An antibody Fv against a FeoC domain protein

The starting design was an antibody Fv modelled against an HTH-type FeoC domain-containing transcriptional regulator from Alphaproteobacteria, possibly just one domain of that protein.

Target sequence: MLILELKKYIMEHPRVSLLEITKKFNLSGEQARNMLDHWVERGKLDRFKPTQICGGCKCVNDECLVLSMELYTWNKV

Starting design: VH: EVQLQQSGAELVKPGASVKLSCTASGFTVTDNLIHWVKQRPEQGLEWIGRILPVLGDIKYDPKFQGKATITADTSSNSAYLQLSSLTSEDTAVYYCSRLEVFGGLAYWGQGTLVTVSA VL: DIQMTQSPSSLSASLGGKVTITCKASQDIRNYLAWYQHKPGKGPRLLIHYASNLAPGIPSRFSGSGSGRDYSFSISNLEPEDIATYYCLQQYNLNTFGGGTKLEIK

Here is the predicted structure of the unmutated complex.
Amino acid sequence: MLILELKKYIMEHPRVSLLEITKKFNLSGEQARNMLDHWVERGKLDRFKPTQICGGCKCVNDECLVLSMELYTWNKV
Amino acid sequence: EVQLQQSGAELVKPGASVKLSCTASGFTVTDNLIHWVKQRPEQGLEWIGRILPVLGDIKYDPKFQGKATITADTSSNSAYLQLSSLTSEDTAVYYCSRLEVFGGLAYWGQGTLVTVSA
Amino acid sequence: DIQMTQSPSSLSASLGGKVTITCKASQDIRNYLAWYQHKPGKGPRLLIHYASNLAPGIPSRFSGSGSGRDYSFSISNLEPEDIATYYCLQQYNLNTFGGGTKLEIK
């Protein structure tokens, strides 16, 4: 199940980016964000913007850069 | 709610400079891509450039190199567009916009009219 | 840099009809292509992003398609409020607007 695979991946990769999720699961940024919203709204998943962005080093354009700036960490409590 | 509020209309003389502001509410400019767009009725829309303040990452269309200077001030939650050596070609409406997570420019300021007249 | 050629520059159509606008890029832009509606006195309105994805709140009578260098945008069931100028924007390398298409409804 895609949703279960996504949950497992996030739990295994702290501070995973929206970009990584889109690439790993072949999703658009909108599709991925919509799936994650359910967990963020329930306090299961933290969404944050980091200071550790590699400015453009893995990104072809600004849309990729925006996706790389949205990070997620699963709340283990 | 997300809003971009731009400074008021400008009437300026050729050869002068002008600095336009774009102030965000509902989000911080620091970690967002803020774009600037020029609109002239006969030439349509032109992309000027954009800034990502947290990285100091600024990009311009080559046509605006030397004409435009984009900056940001995190303390005022604002981005700025400075236009130098103004000519009649610079008479336009200037918009700021935020790049969305889905990749589009969906939130726009109301625009600032700059009129360059002798 | 990437050039965008938008066609036609203007067109006229009837209420309830359908129009199609095209943009051709000077190189492959990998579907990093958006469509905007612009009306005087207002900021541009995002309609389509990533070539074919409807922006939030945009009716399904707007659609986009294409890949590589060749992209199309269509409006079906034309309404009076669709009178506007429409632009494509490539966002693959920097950003470049097409020349625009003025739509009138007769």

Residues are numbered sequentially along each chain, without an antibody numbering scheme, and binder residues are marked heavy or light. All structures and changes in binding were computed, and none was checked by experiment.

The Fv sat mainly on the target helix running from D62 to M69. Heavy L33 and heavy L99 rested against target D62 and V66, and heavy R50 formed a salt bridge with D62. Heavy L52 covered target L65 and M69, heavy V101 met V66 and R33, and heavy D31 lay against the loop residue K49. Light Y32 contacted target N61 and E63, while the backbone of light Q91 hydrogen-bonded to N61.

1. The first candidate changed heavy D to M at position 31, heavy L to F at 55 and heavy L to F at 99. With these present, the binder's hold was predicted to tighten. In CDR-H2, heavy L55 had only grazed target I53 and G55, whereas the phenyl ring spread across P50, T51, Q52, I53 and M69. In CDR-H3, heavy F99 kept target D62 and V66 and added E63, while heavy M31 stayed against K49. Nearby, heavy H35 gained a hydrogen bond to target D62, and heavy F102 reached G29 and R33, although heavy V101 left R33 and heavy R50 lost its close packing with D62. The larger rings probably buried more surface, but the mutations could not be credited separately. All three entered the baseline.

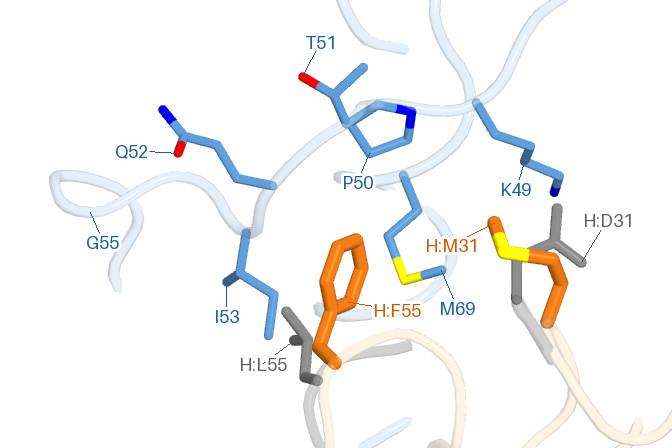
Heavy L to F at 55 and D to M at 31 beside target K49 to I53 and M69, with old side chains gray, new ones orange and target residues blue. Each close-up shows one of several predicted models, with close polar atoms joined by dashes; the text goes by what most predictions agree on, which may be fewer bonds.

2. Next came heavy L to A at position 33, light Q to N at 91 and light Y to F at 92. These were expected to lower affinity sharply, and the baseline was kept. Heavy L33 had rested on target D62, and in CDR-L3 light Q91 had brushed N61 while the backbone of light Y92 bonded to it. The candidate could not be placed reliably on the target. Alanine may have left a gap beside D62, though the light chain mutations could also have contributed.

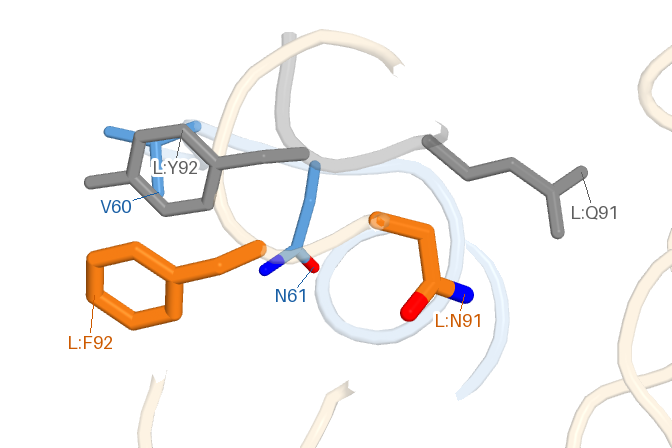
Light Y to F at 92 and Q to N at 91, with target V60 and N61.

3. Under heavy F to Y at position 99 and light Y to S at 92, predicted affinity went up. Heavy Y99 retained the ring's contacts with target D62, E63 and V66 and added a hydrogen bond to the E63 backbone. Light S92 gave up the backbone bond to target N61 and only skimmed V60 and N61. The new tyrosine bond was a plausible source of the gain, but shrinking light 92 might also have helped. Both mutations were carried forward.

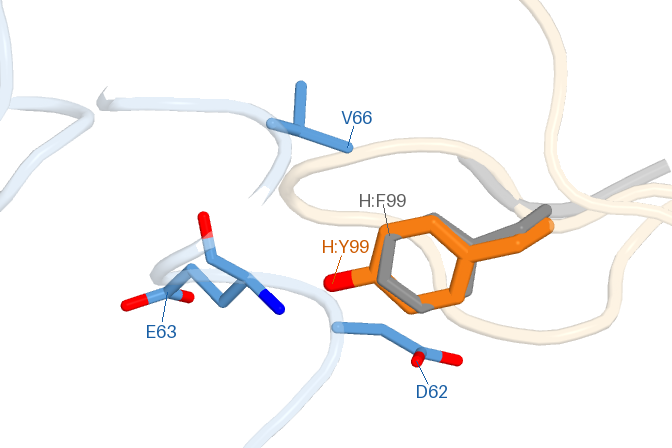
Heavy F to Y at 99, with target D62, E63 and V66.

4. Applied to this baseline, heavy L to I at position 52, heavy V to T at 101 and heavy F to L at 102 were predicted to be detrimental to binding. Heavy I52 kept target L65 but lost M69, and heavy T101 still met V66, now with a more polar side chain. Heavy L102 preserved the phenylalanine's contacts with target G29, E30 and L67, adding R33 and a backbone hydrogen bond with E63. Light Y32 lost its hydrogen bond to target E63, while heavy Y99 gained one and heavy L33 reached V66. With gains and losses so mixed, the contacts did not clearly explain the decline. The baseline stood.

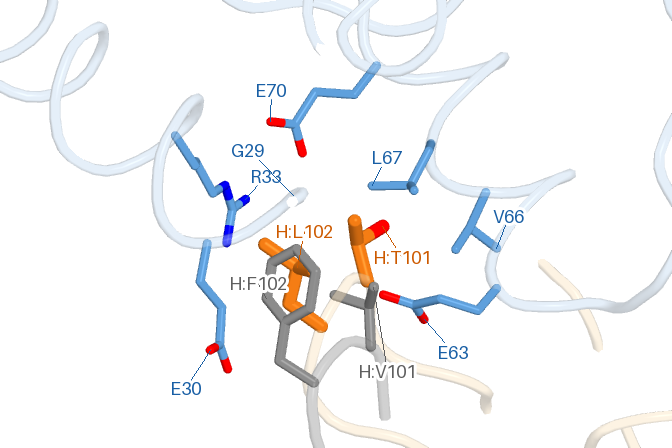
Heavy F to L at 102 and V to T at 101, with target G29, E30, R33, E63, V66 and L67.

5. With heavy F to M at position 55 and heavy Y to R at 99, affinity probably sank far below the baseline, and neither was retained. No dependable complex emerged. Heavy F55 had covered target T51 to I53 and M69, and heavy Y99 had lain along D62, E63 and V66. Replacing both rigid rings with flexible chains may have removed the shapes that seated the Fv.

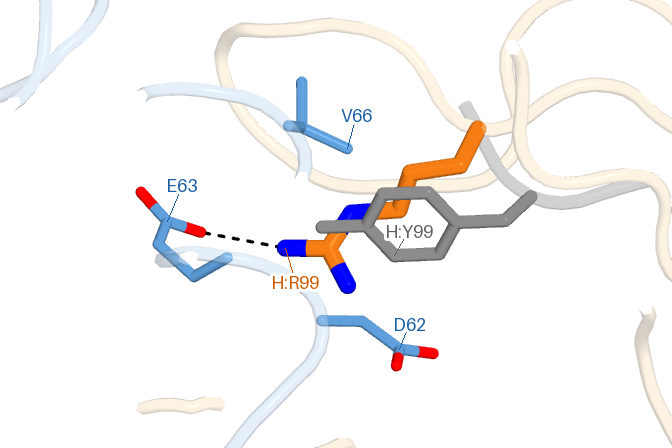
Heavy Y to R at 99, with target D62, E63 and V66.

6. Heavy Y to R at position 99 was then paired with light N to K at 53. The hold on the target was predicted to loosen greatly, so the baseline remained. Again the binding position was unresolved. Light N53, in CDR-L2, had made no consistent contact, which left the arginine shared with the previous candidate as the likelier cause. A positive charge might seem suited to target D62 and E63, but it apparently could not substitute for a ring that also covered V66.

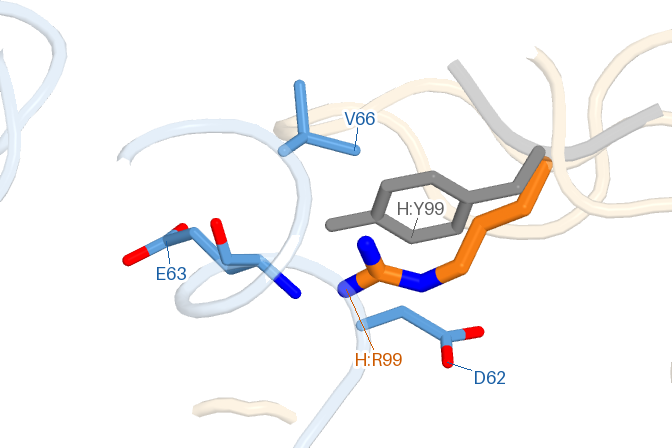
Heavy Y to R at 99, overlaid on the baseline pose, with target D62, E63 and V66.

7. This candidate combined heavy V to R at position 101, heavy F to M at 102, light R to H at 30 and light Y to D at 32. The set was expected to reduce affinity severely and was discarded. It produced no trustworthy placement. Heavy V101 and F102 had supplied nonpolar contact with target V66 and L67, light R30 had skimmed V60 and N61, and light Y32 had hydrogen-bonded to E63. Aspartate beside that glutamate could have been repulsive, and arginine was a poor chemical match for V66, but neither effect was isolated.

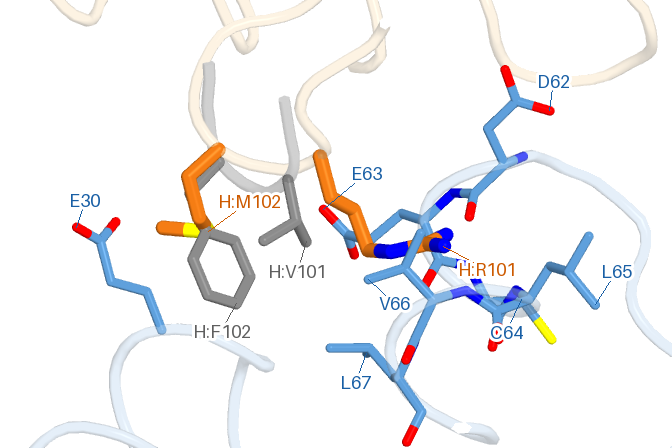
Heavy V to R at 101 and F to M at 102, overlaid on the baseline pose, with target E30 and D62 to L67.

8. Under heavy F to Y at position 55 and heavy F to K at 102, computed affinity fell steeply, leaving the baseline unchanged. Heavy Y55 made a hydrogen bond to the target C54 backbone and kept I53 and M69, but let go of T51 and Q52. Heavy K102 contacted only target E30, losing G29 and L67. A new bond and a nearby opposite charge seemingly did not repay the lost packing.

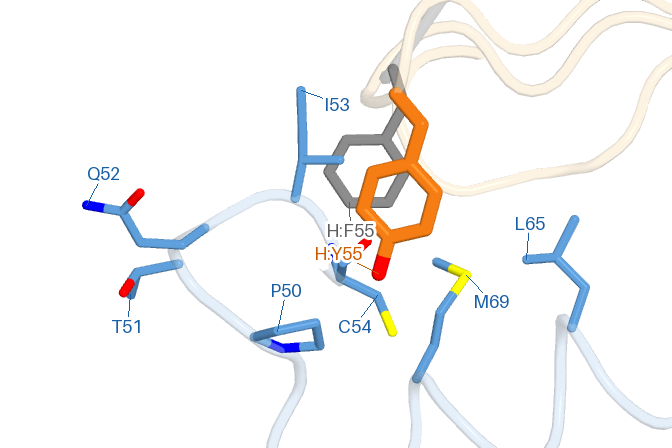
Heavy F to Y at 55, with target P50 to C54, L65 and M69.

9. Heavy Y to T at position 99, heavy F to Y at 102, light Q to L at 91 and light S to Y at 92 were together predicted to be highly detrimental. None was adopted, and the model gave no reliable arrangement to inspect. Threonine was probably too short to span target D62, E63 and V66 as heavy Y99 had. Heavy 102 also acquired a hydroxyl where it had faced target G29, E30 and L67, while both light positions had been peripheral, near N61. The blame could not be apportioned.

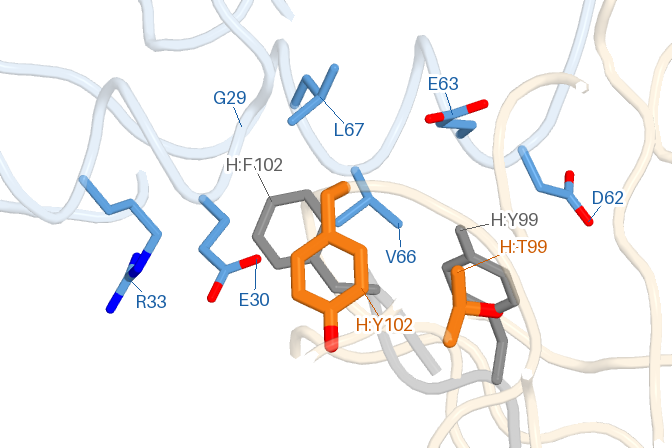
Heavy F to Y at 102 and Y to T at 99, with target G29, E30, R33, D62, E63, V66 and L67.

10. The next candidate carried heavy M to Y at position 31, heavy L to R at 33, heavy L to Y at 52 and heavy F to N at 102. Its affinity probably dropped well beneath that of the baseline, which was retained. The original residues had contacted, respectively, target K49, D62, the L65 and M69 pair, and the patch around L67. Their replacements yielded no settled complex. Heavy R33 might have crowded target D62, already engaged by heavy H35 and R50, while asparagine removed the ring from heavy 102.

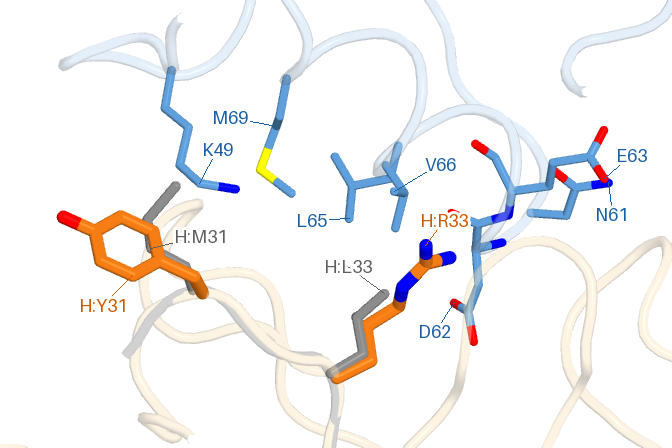
Heavy M to Y at 31 and L to R at 33, overlaid on the baseline pose, with target K49, D62, L65, V66 and M69.

11. With heavy M to Q at position 31 and heavy Y to N at 99, the modelled grip weakened greatly, and both were set aside. Heavy Q31 kept target K49 and added a hydrogen bond to the P50 backbone. Heavy N99, however, retained only target V66, losing D62, E63 and the backbone bond. Heavy L33 and R50 picked up some packing, but heavy H35 lost its bond to target D62, heavy V101 left V66 and heavy F102 left G29. This suggested that the ring at heavy 99 also helped position its neighbours.

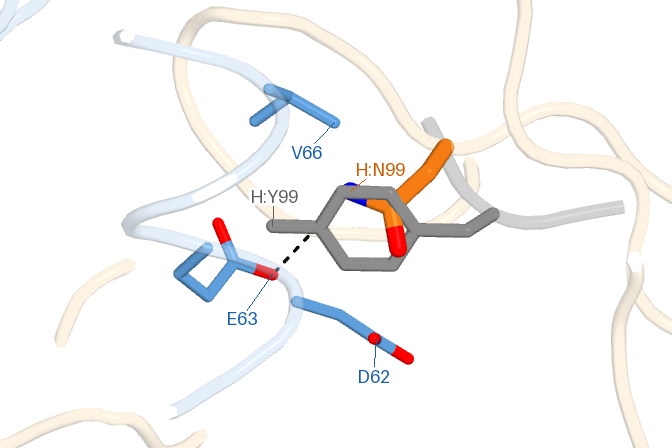
Heavy Y to N at 99, with target D62, E63 and V66.

12. Heavy R to H at position 50 and heavy Y to L at 99 were expected to cut affinity substantially, and the baseline stayed. The candidate's position on the target was uncertain. Histidine, shorter and mostly neutral, was unlikely to reproduce the salt bridge from heavy R50 to target D62, and leucine offered less surface for D62, E63 and V66 than tyrosine. The starting design had docked with heavy L99, so losing the arginine may have mattered considerably.

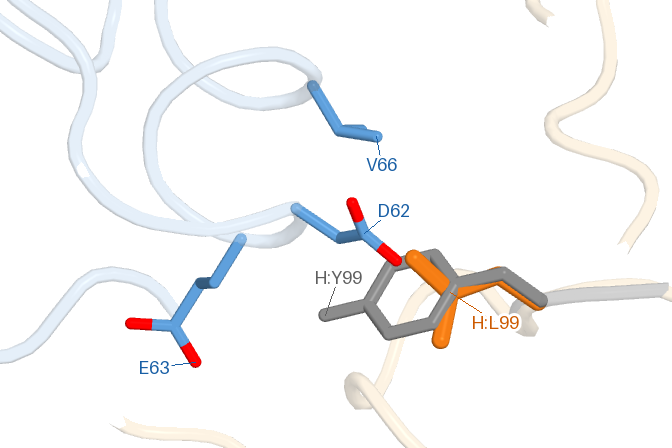
Heavy Y to L at 99, overlaid on the baseline pose, with target D62, E63 and V66.

13. Under heavy V to K at position 54, heavy D to N at 57, heavy Y to F at 99 and light S to N at 92, predicted affinity rose. In CDR-H2, heavy N57 settled against target I53, which the aspartate had only brushed, and heavy K54 came lightly against P50, where valine had had no lasting contact. Light N92 remained marginal, near target V60 and N61. Heavy F99 kept target D62, E63 and V66 without the hydrogen bond, so the hydroxyl was dispensable here. Removing a charge beside hydrophobic I53 may have helped, although it was not tested alone. All four joined the baseline.

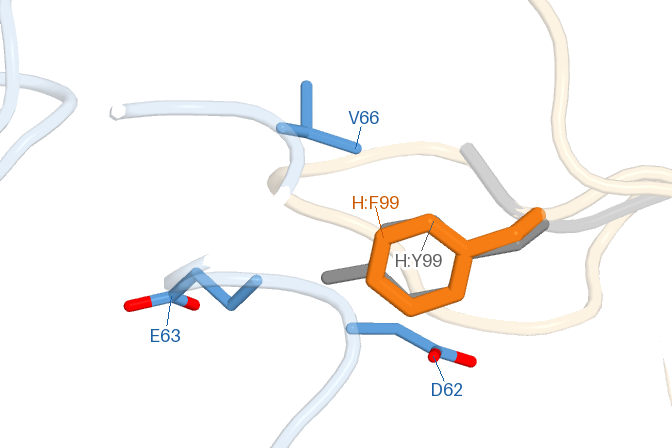
Heavy Y to F at 99, with target D62, E63 and V66.

14. Applied together, heavy V to H at position 101 and light Y to L at 32 were predicted to harm binding, and were dropped. Heavy H101 kept target V66 and hydrogen-bonded to E70, but lost the valine's contact with E63. Light L32 only grazed target N61 and E63, lacking the tyrosine's packing and hydrogen bond to E63. Light N92 gained a backbone bond to target N61, yet the poorer coverage of E63 apparently outweighed the additions.

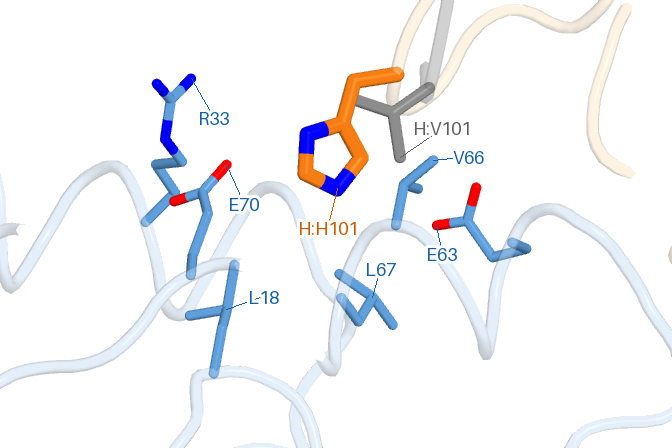
Heavy V to H at 101, with target R33, E63, V66, L67 and E70.

15. With heavy L to N at position 52, heavy F to K at 55, heavy F to L at 99 and light L to E at 94, affinity probably fell far short of the baseline, which was kept. The Fv adopted a different pose. Heavy K55 left the target's T51 to I53 loop and M69, forming a salt bridge with D46 and a hydrogen bond to N75. Heavy N52, heavy L99 and light E94 made no stable contacts, where their predecessors had met target M69, the D62 helix and, faintly, V60. The new polar pairings evidently did not replace the hydrophobic seat.

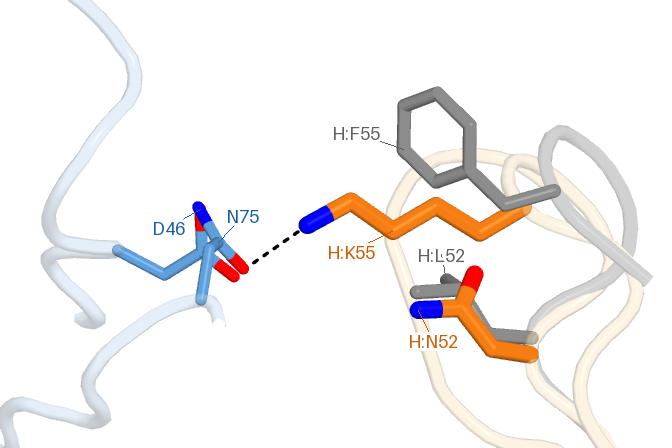
Heavy F to K at 55 and L to N at 52, with target D46 and N75 and the baseline binder overlaid on the candidate's pose.

The best design overall was candidate 13, predicted to bind far better than the start and with a confidently modelled interface. It differed from the start by heavy M31, K54, F55, N57 and F99, and light N92.

Final design: VH: EVQLQQSGAELVKPGASVKLSCTASGFTVTMNLIHWVKQRPEQGLEWIGRILPKFGNIKYDPKFQGKATITADTSSNSAYLQLSSLTSEDTAVYYCSRFEVFGGLAYWGQGTLVTVSA VL: DIQMTQSPSSLSASLGGKVTITCKASQDIRNYLAWYQHKPGKGPRLLIHYASNLAPGIPSRFSGSGSGRDYSFSISNLEPEDIATYYCLQQNNLNTFGGGTKLEIK

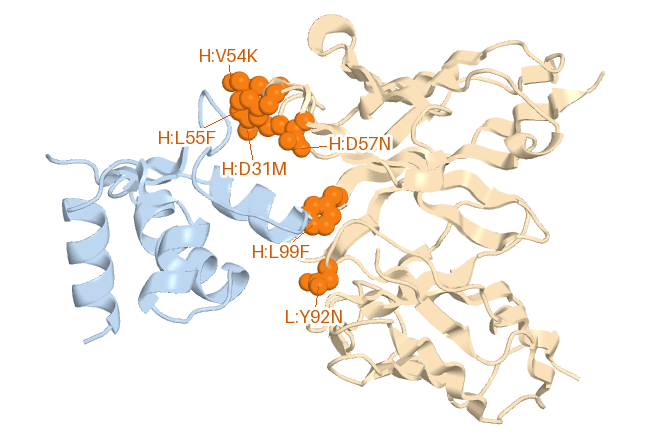
The whole final complex, with the target pale blue, the binder pale orange and side chains differing from the start as orange spheres.

For this target, the predictions favored aromatic and nonpolar packing around the D62 to M69 helix, supported by well-placed polar partners. Heavy 99 suited phenylalanine or tyrosine across target D62, E63 and V66. Phenylalanine was preferred at heavy 55, over the T51 to I53 loop and M69, and at heavy 102, against G29, E30, R33 and L67. Aliphatic heavy M31, L33, L52 and V101 completed the surface, with neutral heavy N57 beside target I53. Heavy R50 and H35 served target D62, and light Y32 served E63, while light 92 accepted several side chains.

Because mutations always came in groups, these preferences remained inferences. The predictions argued against trading the rings for small or charged residues, even near the target's acids, against disturbing the partners of D62 and E63, and against gaining a hydrogen bond at the expense of broad packing.